Our target was the ClpX-type ZB domain-containing protein from Botrimarina mediterranea, and this sequence may represent just one domain of it: MAKPDPEDGRWNFAPDDLGGLIFRFSRYFRPKIGPYRPASWDHDHCECCWKKIMEEGGDAESGWVTQLHDEDRWICGECFTDFREALDWRIEATKGH

The site combined aromatic and polar surfaces. Phe13 and Trp50 of the target offered broad rings to pack against, with Cys49 next to the tryptophan. To one side ran the stretch from Glu7 to Arg10, and to the other lay Trp41, His43, Asp44 and His45.

We began with a helical minibinder of 83 residues: GVSREEVIKLGRKILNLQQWILKKKIIPEKVEEAKKVLEEEIKKFEKKIEEMPEEEVSKNYKILIDELVDEYLEKLKEKGVLQ

Predicted complex (target, then binder):
Amino acid sequence: MAKPDPEDGRWNFAPDDLGGLIFRFSRYFRPKIGPYRPASWDHDHCECCWKKIMEEGGDAESGWVTQLHDEDRWICGECFTDFREALDWRIEATKGH
Amino acid sequence: GVSREEVIKLGRKILNLQQWILKKKIIPEKVEEAKKVLEEEIKKFEKKIEEMPEEEVSKNYKILIDELVDEYLEKLKEKGVLQ
Repeated sequence: MAKPDPEDGRWNFAPDDLGGLIFRFSRYFRPKIGPYRPASWDHDHCECCWKKIMEEGGDAESGWVTQLHDEDRWICGECFTDFREALDWRIEATKGH
Repeated sequence: GVSREEVIKLGRKILNLQQWILKKKIIPEKVEEAKKVLEEEIKKFEKKIEEMPEEEVSKNYKILIDELVDEYLEKLKEKGVLQ
């Protein structure tokens, strides 16, 4: 219902290729998926505000993560709340009927 | 893989986002100076990326952008444009 102000600079940066995907809330781990992640890669970023997400000492230690083309895509808690409805980011159903 | 062009666009977008985030901390009389810093850092980044092998850019672009943001923030401090 509420969404960020149209003037919010994150609108020009937020990803448009994650719609319909299922996100889960997770602590950050340095997973190795695919051959293109160097061993020294110790953090990732929120794709809306570029906040650092890392195991310790970052701007956040957890966030919402989904996978696209065998790569993890991270969104921080604040940006997930702000943009999820507008960009159709979904949460896994935790309980069925 | 990510192309040079995609990395340059991403870096440009990220620095514009950083300046938007910092807008309330920029001294009002120094807004144009902050804009010049932004433009200069983007140009330096574009040249740096254009001169790198594309494989190296694709493998390291997140680190390269981390360095871009750090340098931009450092330049803002050096120029005395932040409150």

Nothing here was tested at the bench: the structures and all effects on binding were computed predictions.

In the starting model, the binder's first helix set Leu10, Lys13, Ile14 and Leu17 against the target's Phe13, while Trp20 reached the target's Glu7, Asp8 and Gly9. The third helix contributed Lys62, Ile65 and Asp66. A script chose the swaps, making each on the best design so far, which also served as the comparison.

## Positions 18 and 63

The first design put isoleucine in place of the binder's Gln18 and threonine in place of Ile63. Predicted binding was essentially unchanged. Gln18 had only grazed the target's Cys49 and Trp50, and Ile63 its Trp41; neither replacement made a lasting contact. Such marginal contacts apparently contributed little, and we kept the starting design.

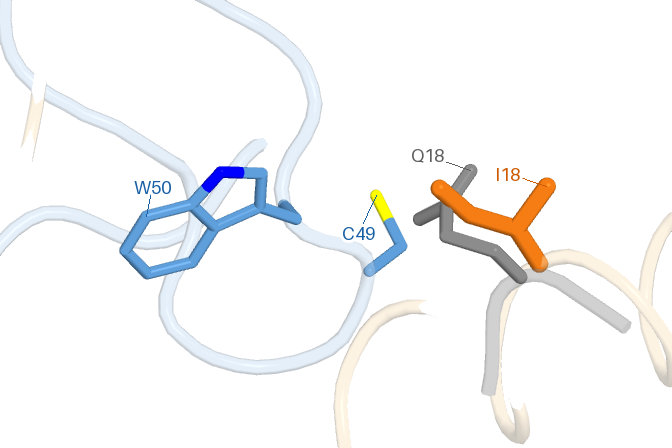
Isoleucine in place of Gln18 near the target's Cys49 and Trp50, with the old side chain gray, the new one orange and target residues blue. Throughout, dashed lines are the polar contacts of just the one model drawn; the text goes by what most predictions agree on, which may be fewer bonds.

## Methionine at 17

With methionine in place of the binder's Leu17, the modelled interface deteriorated. Leucine had nestled against the target's Gly9, Arg10, Phe13 and Cys49, whereas the methionine design could not be placed reliably on the target. Both side chains are hydrophobic, but methionine is longer, unbranched and more flexible, so shape may have mattered here. Leucine stayed.

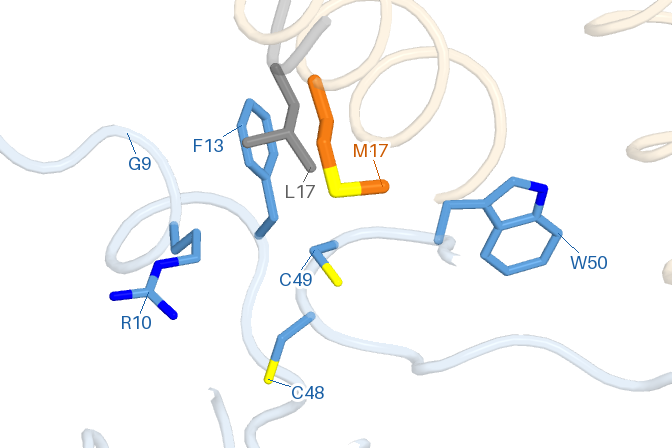
Methionine in place of Leu17, among the target's Gly9, Arg10, Phe13 and Cys49.

## Asparagine at 66

Next came asparagine in place of the binder's Asp66, which was computed to be unfavorable. The aspartate had hydrogen-bonded to the target's His43 and His45; with asparagine, the binding arrangement became uncertain. This swap preserves size but removes the charge and trades an accepting oxygen for a donating amide group. The histidines probably preferred the carboxylate, which we retained.

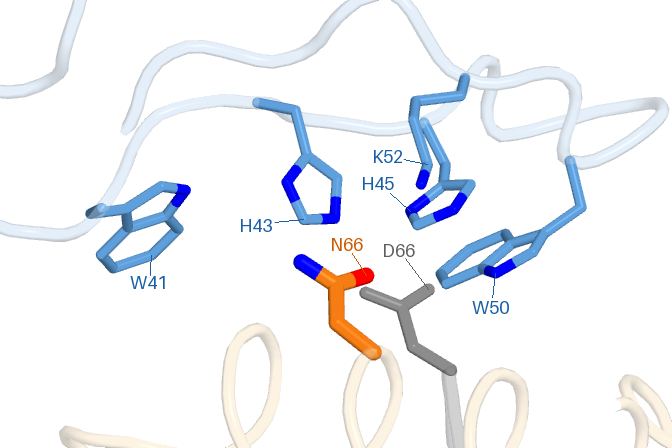
Asparagine in place of Asp66, near the target's His43 and His45.

## Leucine at 63

Leucine in place of the binder's Ile63 left predicted binding about where it was. The old side chain had brushed the target's Trp41, and the new one brushed both Trp41 and Pro38. Elsewhere, the binder's Trp20 lost its hydrogen bond to the backbone of the target's Glu7, at no evident net cost. The swap was not carried forward.

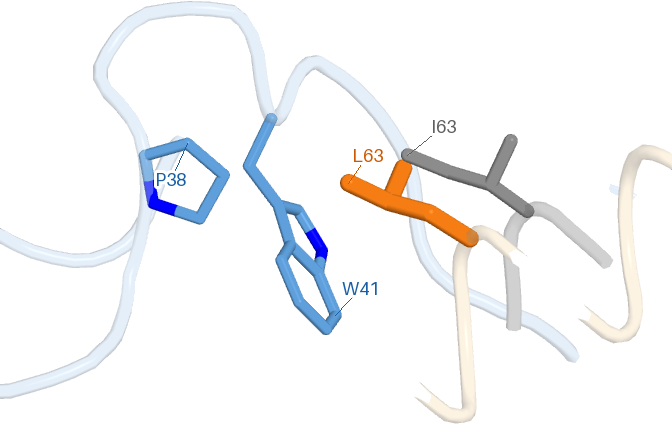
Leucine in place of Ile63, beside the target's Pro38 and Trp41.

## Positions 20 and 63

We then had tyrosine in place of the binder's Trp20, together with glutamate in place of Ile63. The pair was expected to reduce affinity. Tryptophan had covered the target's Asp8 and Gly9 and bonded to the Glu7 backbone, while Ile63 had only skimmed Trp41. The new complex was too uncertain to interpret, and this design alone could not tell us which swap was responsible. Both were dropped.

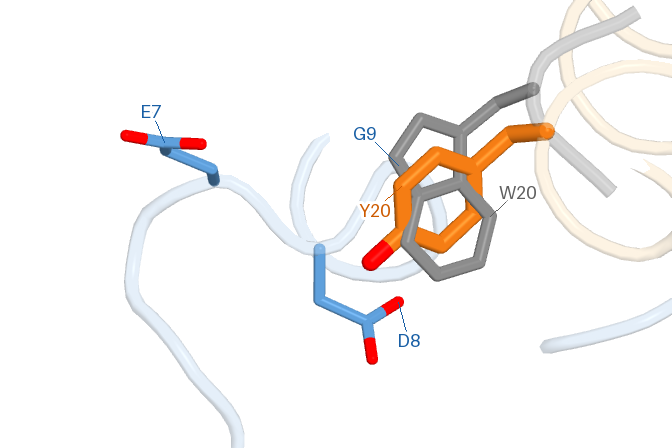
Tyrosine in place of Trp20, with the target's Glu7, Asp8 and Gly9.

## Positions 10 and 17

Valine went in place of the binder's Leu10 and asparagine in place of Leu17, and predicted binding was reduced. Both leucines had rested on the target's Phe13, and without them no dependable binding geometry emerged. Valine has a shorter reach, and asparagine brings a polar amide to an aromatic face. Either could have hurt, and we kept neither.

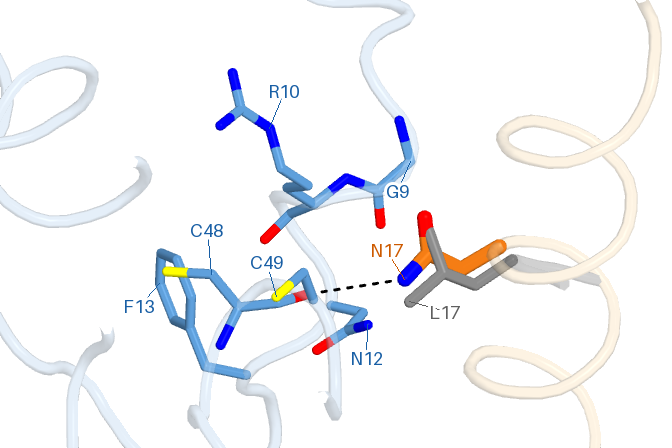
Asparagine in place of Leu17, near the target's Gly9, Arg10, Phe13 and Cys49.

## Tyrosine at 20

Tyrosine in place of the binder's Trp20, this time alone, was computed to be unfavorable. The tryptophan's contacts with the target's Glu7, Asp8 and Gly9 gave way to an uncertain placement of the binder. So this swap was enough to do harm without glutamate at 63. Glycine leaves the backbone exposed, and tryptophan's broad double ring may have covered that surface better than a single ring could. Tryptophan remained.

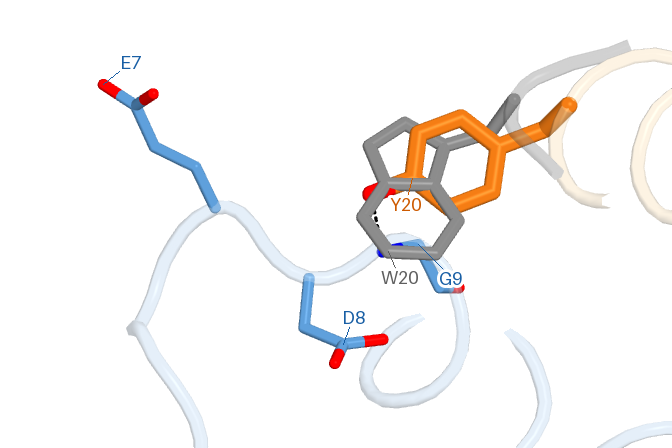
Tyrosine in place of Trp20, alongside the target's Glu7, Asp8 and Gly9.

## Leucine at 65

With leucine in place of Ile65, on the binder's third helix, the modelled interface improved. Both residues lay against the target's Trp50, so the contact partners did not explain the gain. Isoleucine branches right next to the backbone, and leucine, branching farther out, generally sits more comfortably in a helix, which may have helped. This became the best design so far.

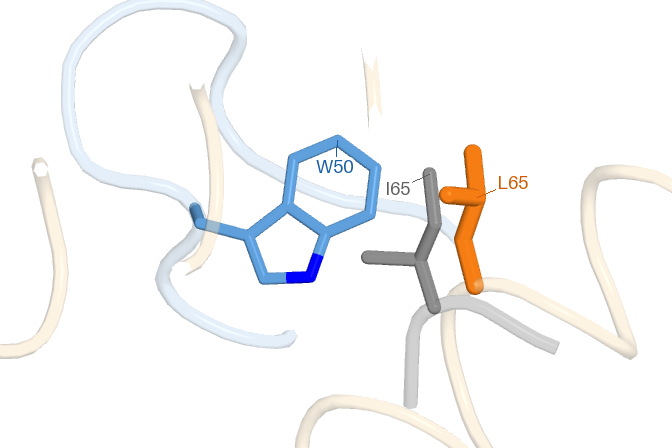
Leucine in place of Ile65, next to the target's Trp50.

## Asparagine at 20

On that new background, asparagine in place of the binder's Trp20 was expected to reduce affinity. Here the tryptophan had been lying over the target's Asp8 and Gly9, without the bond to Glu7, and asparagine held no persistent contact at all. As with tyrosine, a smaller side chain seemed unable to supply the same coverage. We set it aside.

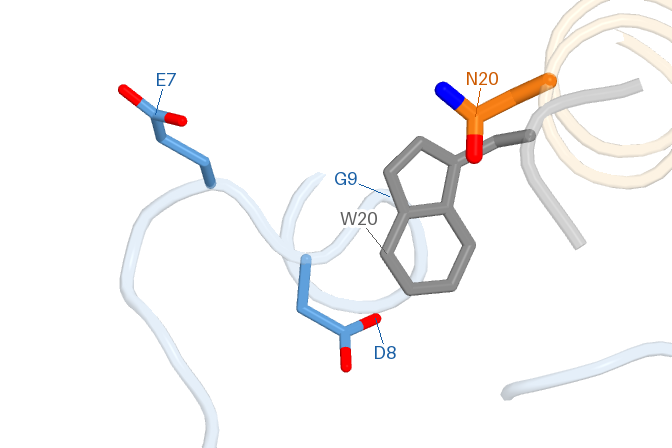
Asparagine in place of Trp20, near the target's Glu7, Asp8 and Gly9.

## Glutamate at 62

Glutamate in place of the binder's Lys62 reversed a charge, and predicted binding hardly moved. In the preceding model, lysine had leaned on the target's Trp41 while sitting near the like charge of Arg37. Glutamate kept the Trp41 contact without that repulsion, and the binder's Gln18 gained a hydrogen bond to the backbone of the target's Cys49. These apparent advantages brought no net gain, so lysine stayed.

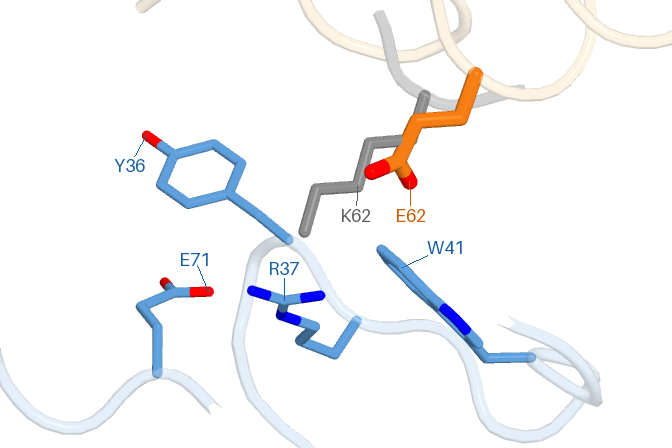
Glutamate in place of Lys62, with the target's Arg37 and Trp41.

## Alanine at 65

When alanine stood in place of the binder's Leu65, predicted binding was about the same. Leucine had pressed against the target's Trp50, which alanine scarcely reached. Bulk at this position therefore looked dispensable. Alanine and leucine both favor helices more than isoleucine does, so the earlier gain may have owed more to the helix than to packing. We continued with leucine.

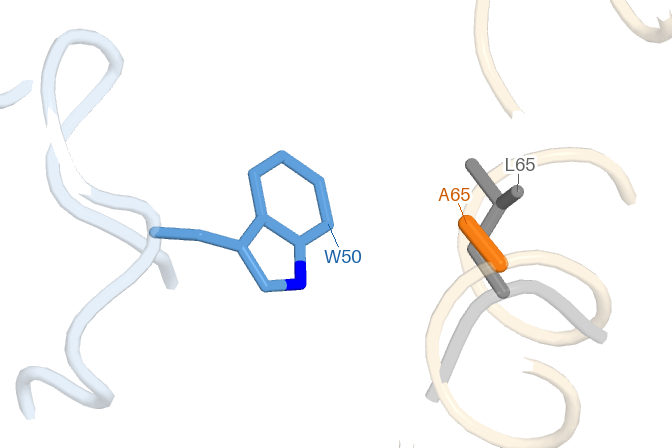
Alanine in place of Leu65, facing the target's Trp50.

## Positions 17 and 20

This design had threonine in place of the binder's Leu17 and asparagine in place of Trp20. Its modelled interface deteriorated. Leucine had contacted the target's Arg10, Phe13 and Cys49, and tryptophan its Asp8 and Gly9; with small polar residues at both positions, the binder found no convincing orientation. Asparagine had already been unfavorable alone, so threonine's share remained unknown. Neither went forward.

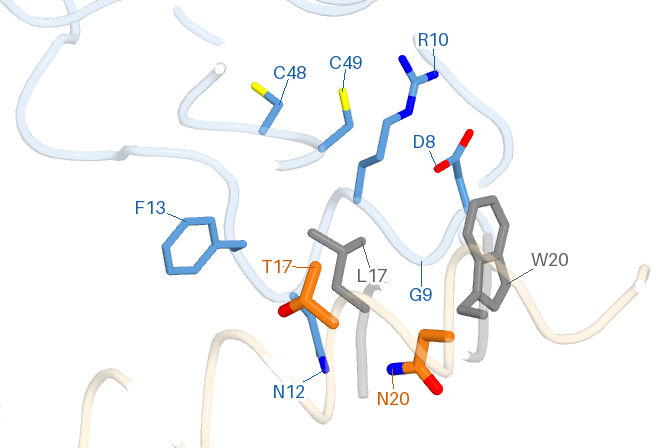
Threonine in place of Leu17 and asparagine in place of Trp20, near the target's Asp8, Gly9, Arg10, Phe13 and Cys49.

## Positions 1 and 23

Asparagine in place of Gly1, at the binder's tip, came with arginine in place of Lys23, on its first helix. Together they were expected to enhance affinity. Neither original residue had a stable contact with the target, nor did the arginine, and the asparagine only grazed the target's Tyr36. The contacts offered no real explanation, and neither swap could be credited alone. Both entered the best design so far.

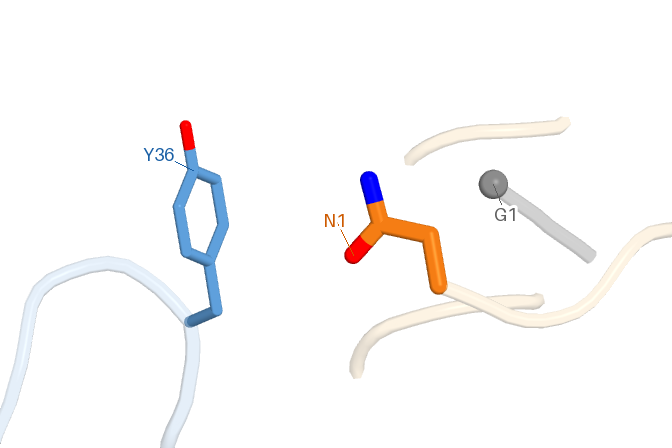
Asparagine in place of Gly1, near the target's Tyr36.

## Tyrosine at 17

With tyrosine in place of the binder's Leu17, predicted binding was sharply reduced. Leucine had fitted among the target's Arg10, Phe13 and Cys49, but the tyrosine design had no trustworthy bound arrangement. An aromatic ring might seem a natural partner for phenylalanine, yet this space probably could not accommodate one so large and rigid. We kept leucine.

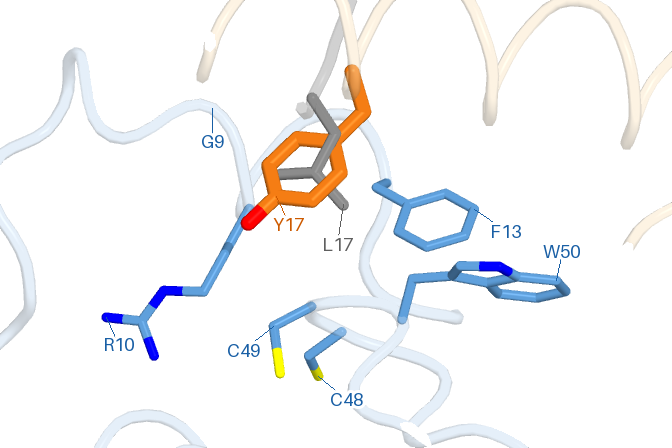
Tyrosine in place of Leu17, among the target's Arg10, Phe13 and Cys49.

## Glutamate at 14

Glutamate in place of the binder's Ile14 was computed to be strongly unfavorable. Isoleucine had touched both Phe13 and Trp50 of the target, and after the swap the binder's position was unresolved. Burying a carboxylate against those rings would strip away its water with little in return, a likely reason for the loss. The swap was discarded.

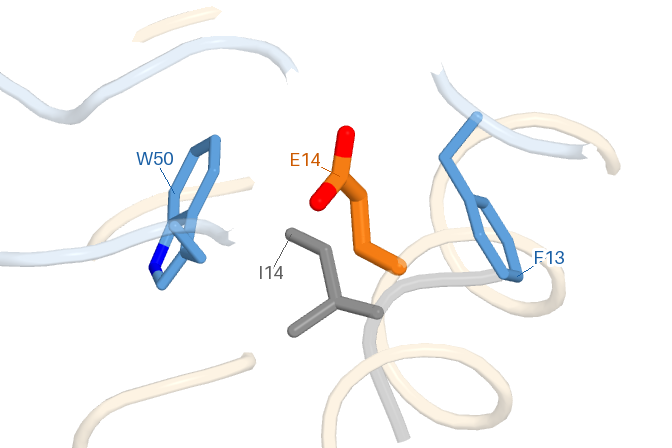
Glutamate in place of Ile14, by the target's Phe13 and Trp50.

## Methionine at 62

Methionine in place of the binder's Lys62 made no appreciable difference to predicted binding. In the best design so far, lysine lay along the target's Trp41 and formed a salt bridge with Asp44. Methionine gave up the bridge, kept Trp41 and also reached Trp50. Since lysine, glutamate and methionine all met Trp41, a long side chain perhaps mattered more than its charge. Lysine was retained.

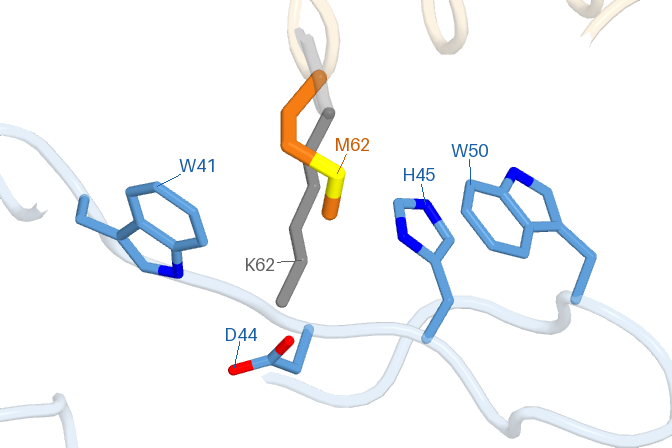
Methionine in place of Lys62, with the target's Trp41, Asp44 and Trp50.

## Histidine at 17

Then came histidine in place of the binder's Leu17, and the modelled interface deteriorated severely. Leucine's packing against the target's Arg10, Phe13 and Cys49 was replaced by no credible arrangement. Histidine is smaller than tyrosine, but also flat and partly polar. Taken with methionine, these results suggested a space suited to a compact, branched hydrocarbon. Leucine again stayed.

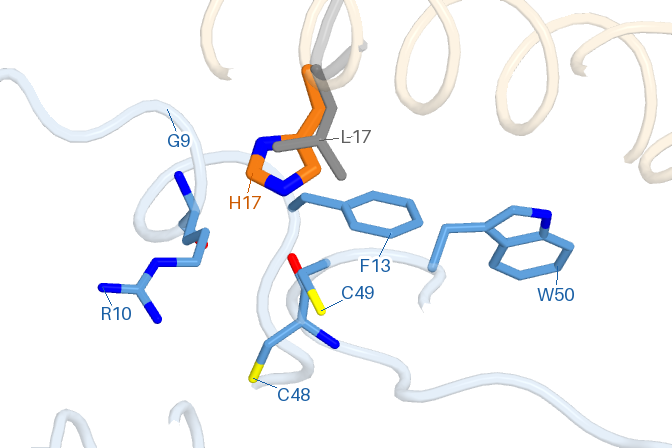
Histidine in place of Leu17, surrounded by the target's Arg10, Phe13 and Cys49.

## Leucine at 14

Leucine in place of the binder's Ile14 was expected to enhance affinity greatly. It met the same target rings, Phe13 and Trp50, but new contacts appeared along the binder's third helix. Lys62 gained a salt bridge to the target's Glu71, Asp66 packed against His45, and Val69 settled onto Trp50. Unlike glutamate, leucine preserved the hydrophobic character, and its shifted branch point may have let both helices seat better. This became the best design so far.

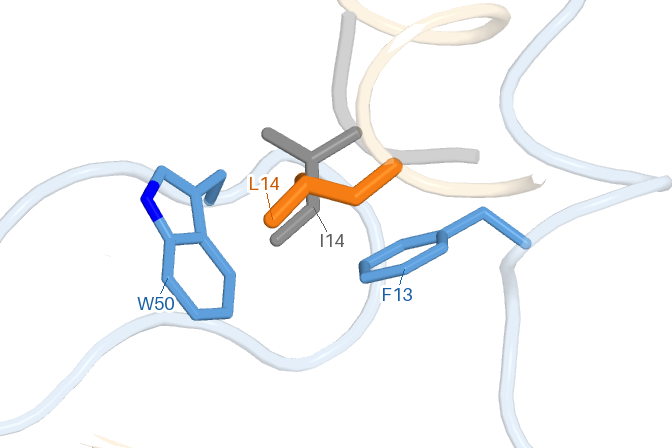
Leucine in place of Ile14, with the target's Phe13 and Trp50.

## Positions 1 and 61

Here we had glycine in place of the binder's Asn1 and methionine in place of Tyr61. Predicted binding was essentially unchanged. Position 1 held no lasting contact before or after. Tyr61 had hydrogen-bonded to the target's Glu71, while methionine, lacking the hydroxyl, made no regular contact. That bond seemed dispensable, although the paired swaps could have offset each other. Neither was adopted.

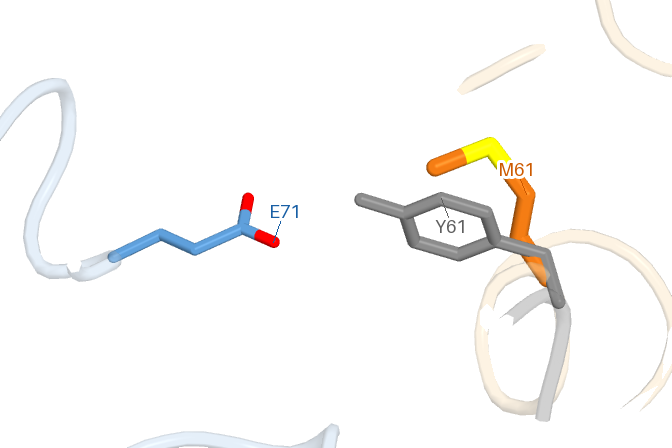
Methionine in place of Tyr61, near the target's Glu71.

## What this target favored

The best design overall was the one that introduced Leu14, and it also carried Asn1, Arg23 and Leu65: NVSREEVIKLGRKLLNLQQWILRKKIIPEKVEEAKKVLEEEIKKFEKKIEEMPEEEVSKNYKILLDELVDEYLEKLKEKGVLQ

Its predicted binding was greatly improved over the start, and its interface was modelled with confidence.

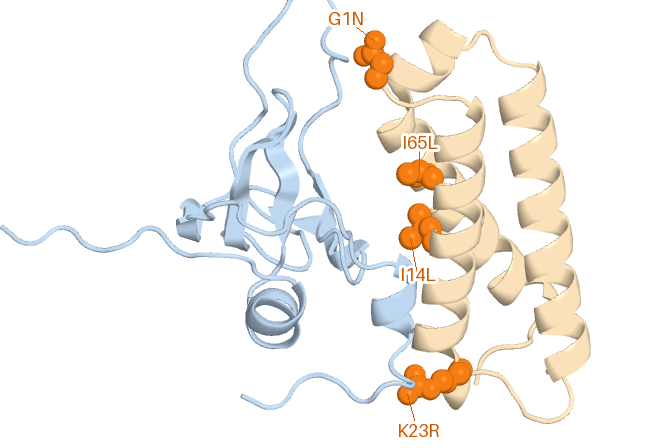
The whole final complex, with the target pale blue, the binder pale orange and side chains that differ from the start as orange spheres.

The predictions favored a hydrophobic core of binder leucines: Leu10 on the target's Phe13, Leu14 against both Phe13 and Trp50, and Leu17 among Arg10, Phe13 and Cys49. Beside that core, they favored the binder's broad Trp20 over the target's Asp8 and Gly9, and the carboxylate of Asp66 facing the target's His43 and His45.

On the third helix, the binder's Leu65 and Val69 added packing on the target's Trp50, though alanine served about as well at 65. Position 62 accepted long side chains of differing charge against the target's Trp41, and the binder's positions 18, 61 and 63 appeared forgiving of the swaps that could be assessed there.

What the predictions advised against was a buried charge at binder position 14, methionine or a ring at 17, a smaller side chain at 20, and a neutral amide at 66. Above all, they favored hydrocarbon side chains of closely matching shape against the target's Phe13 and Trp50.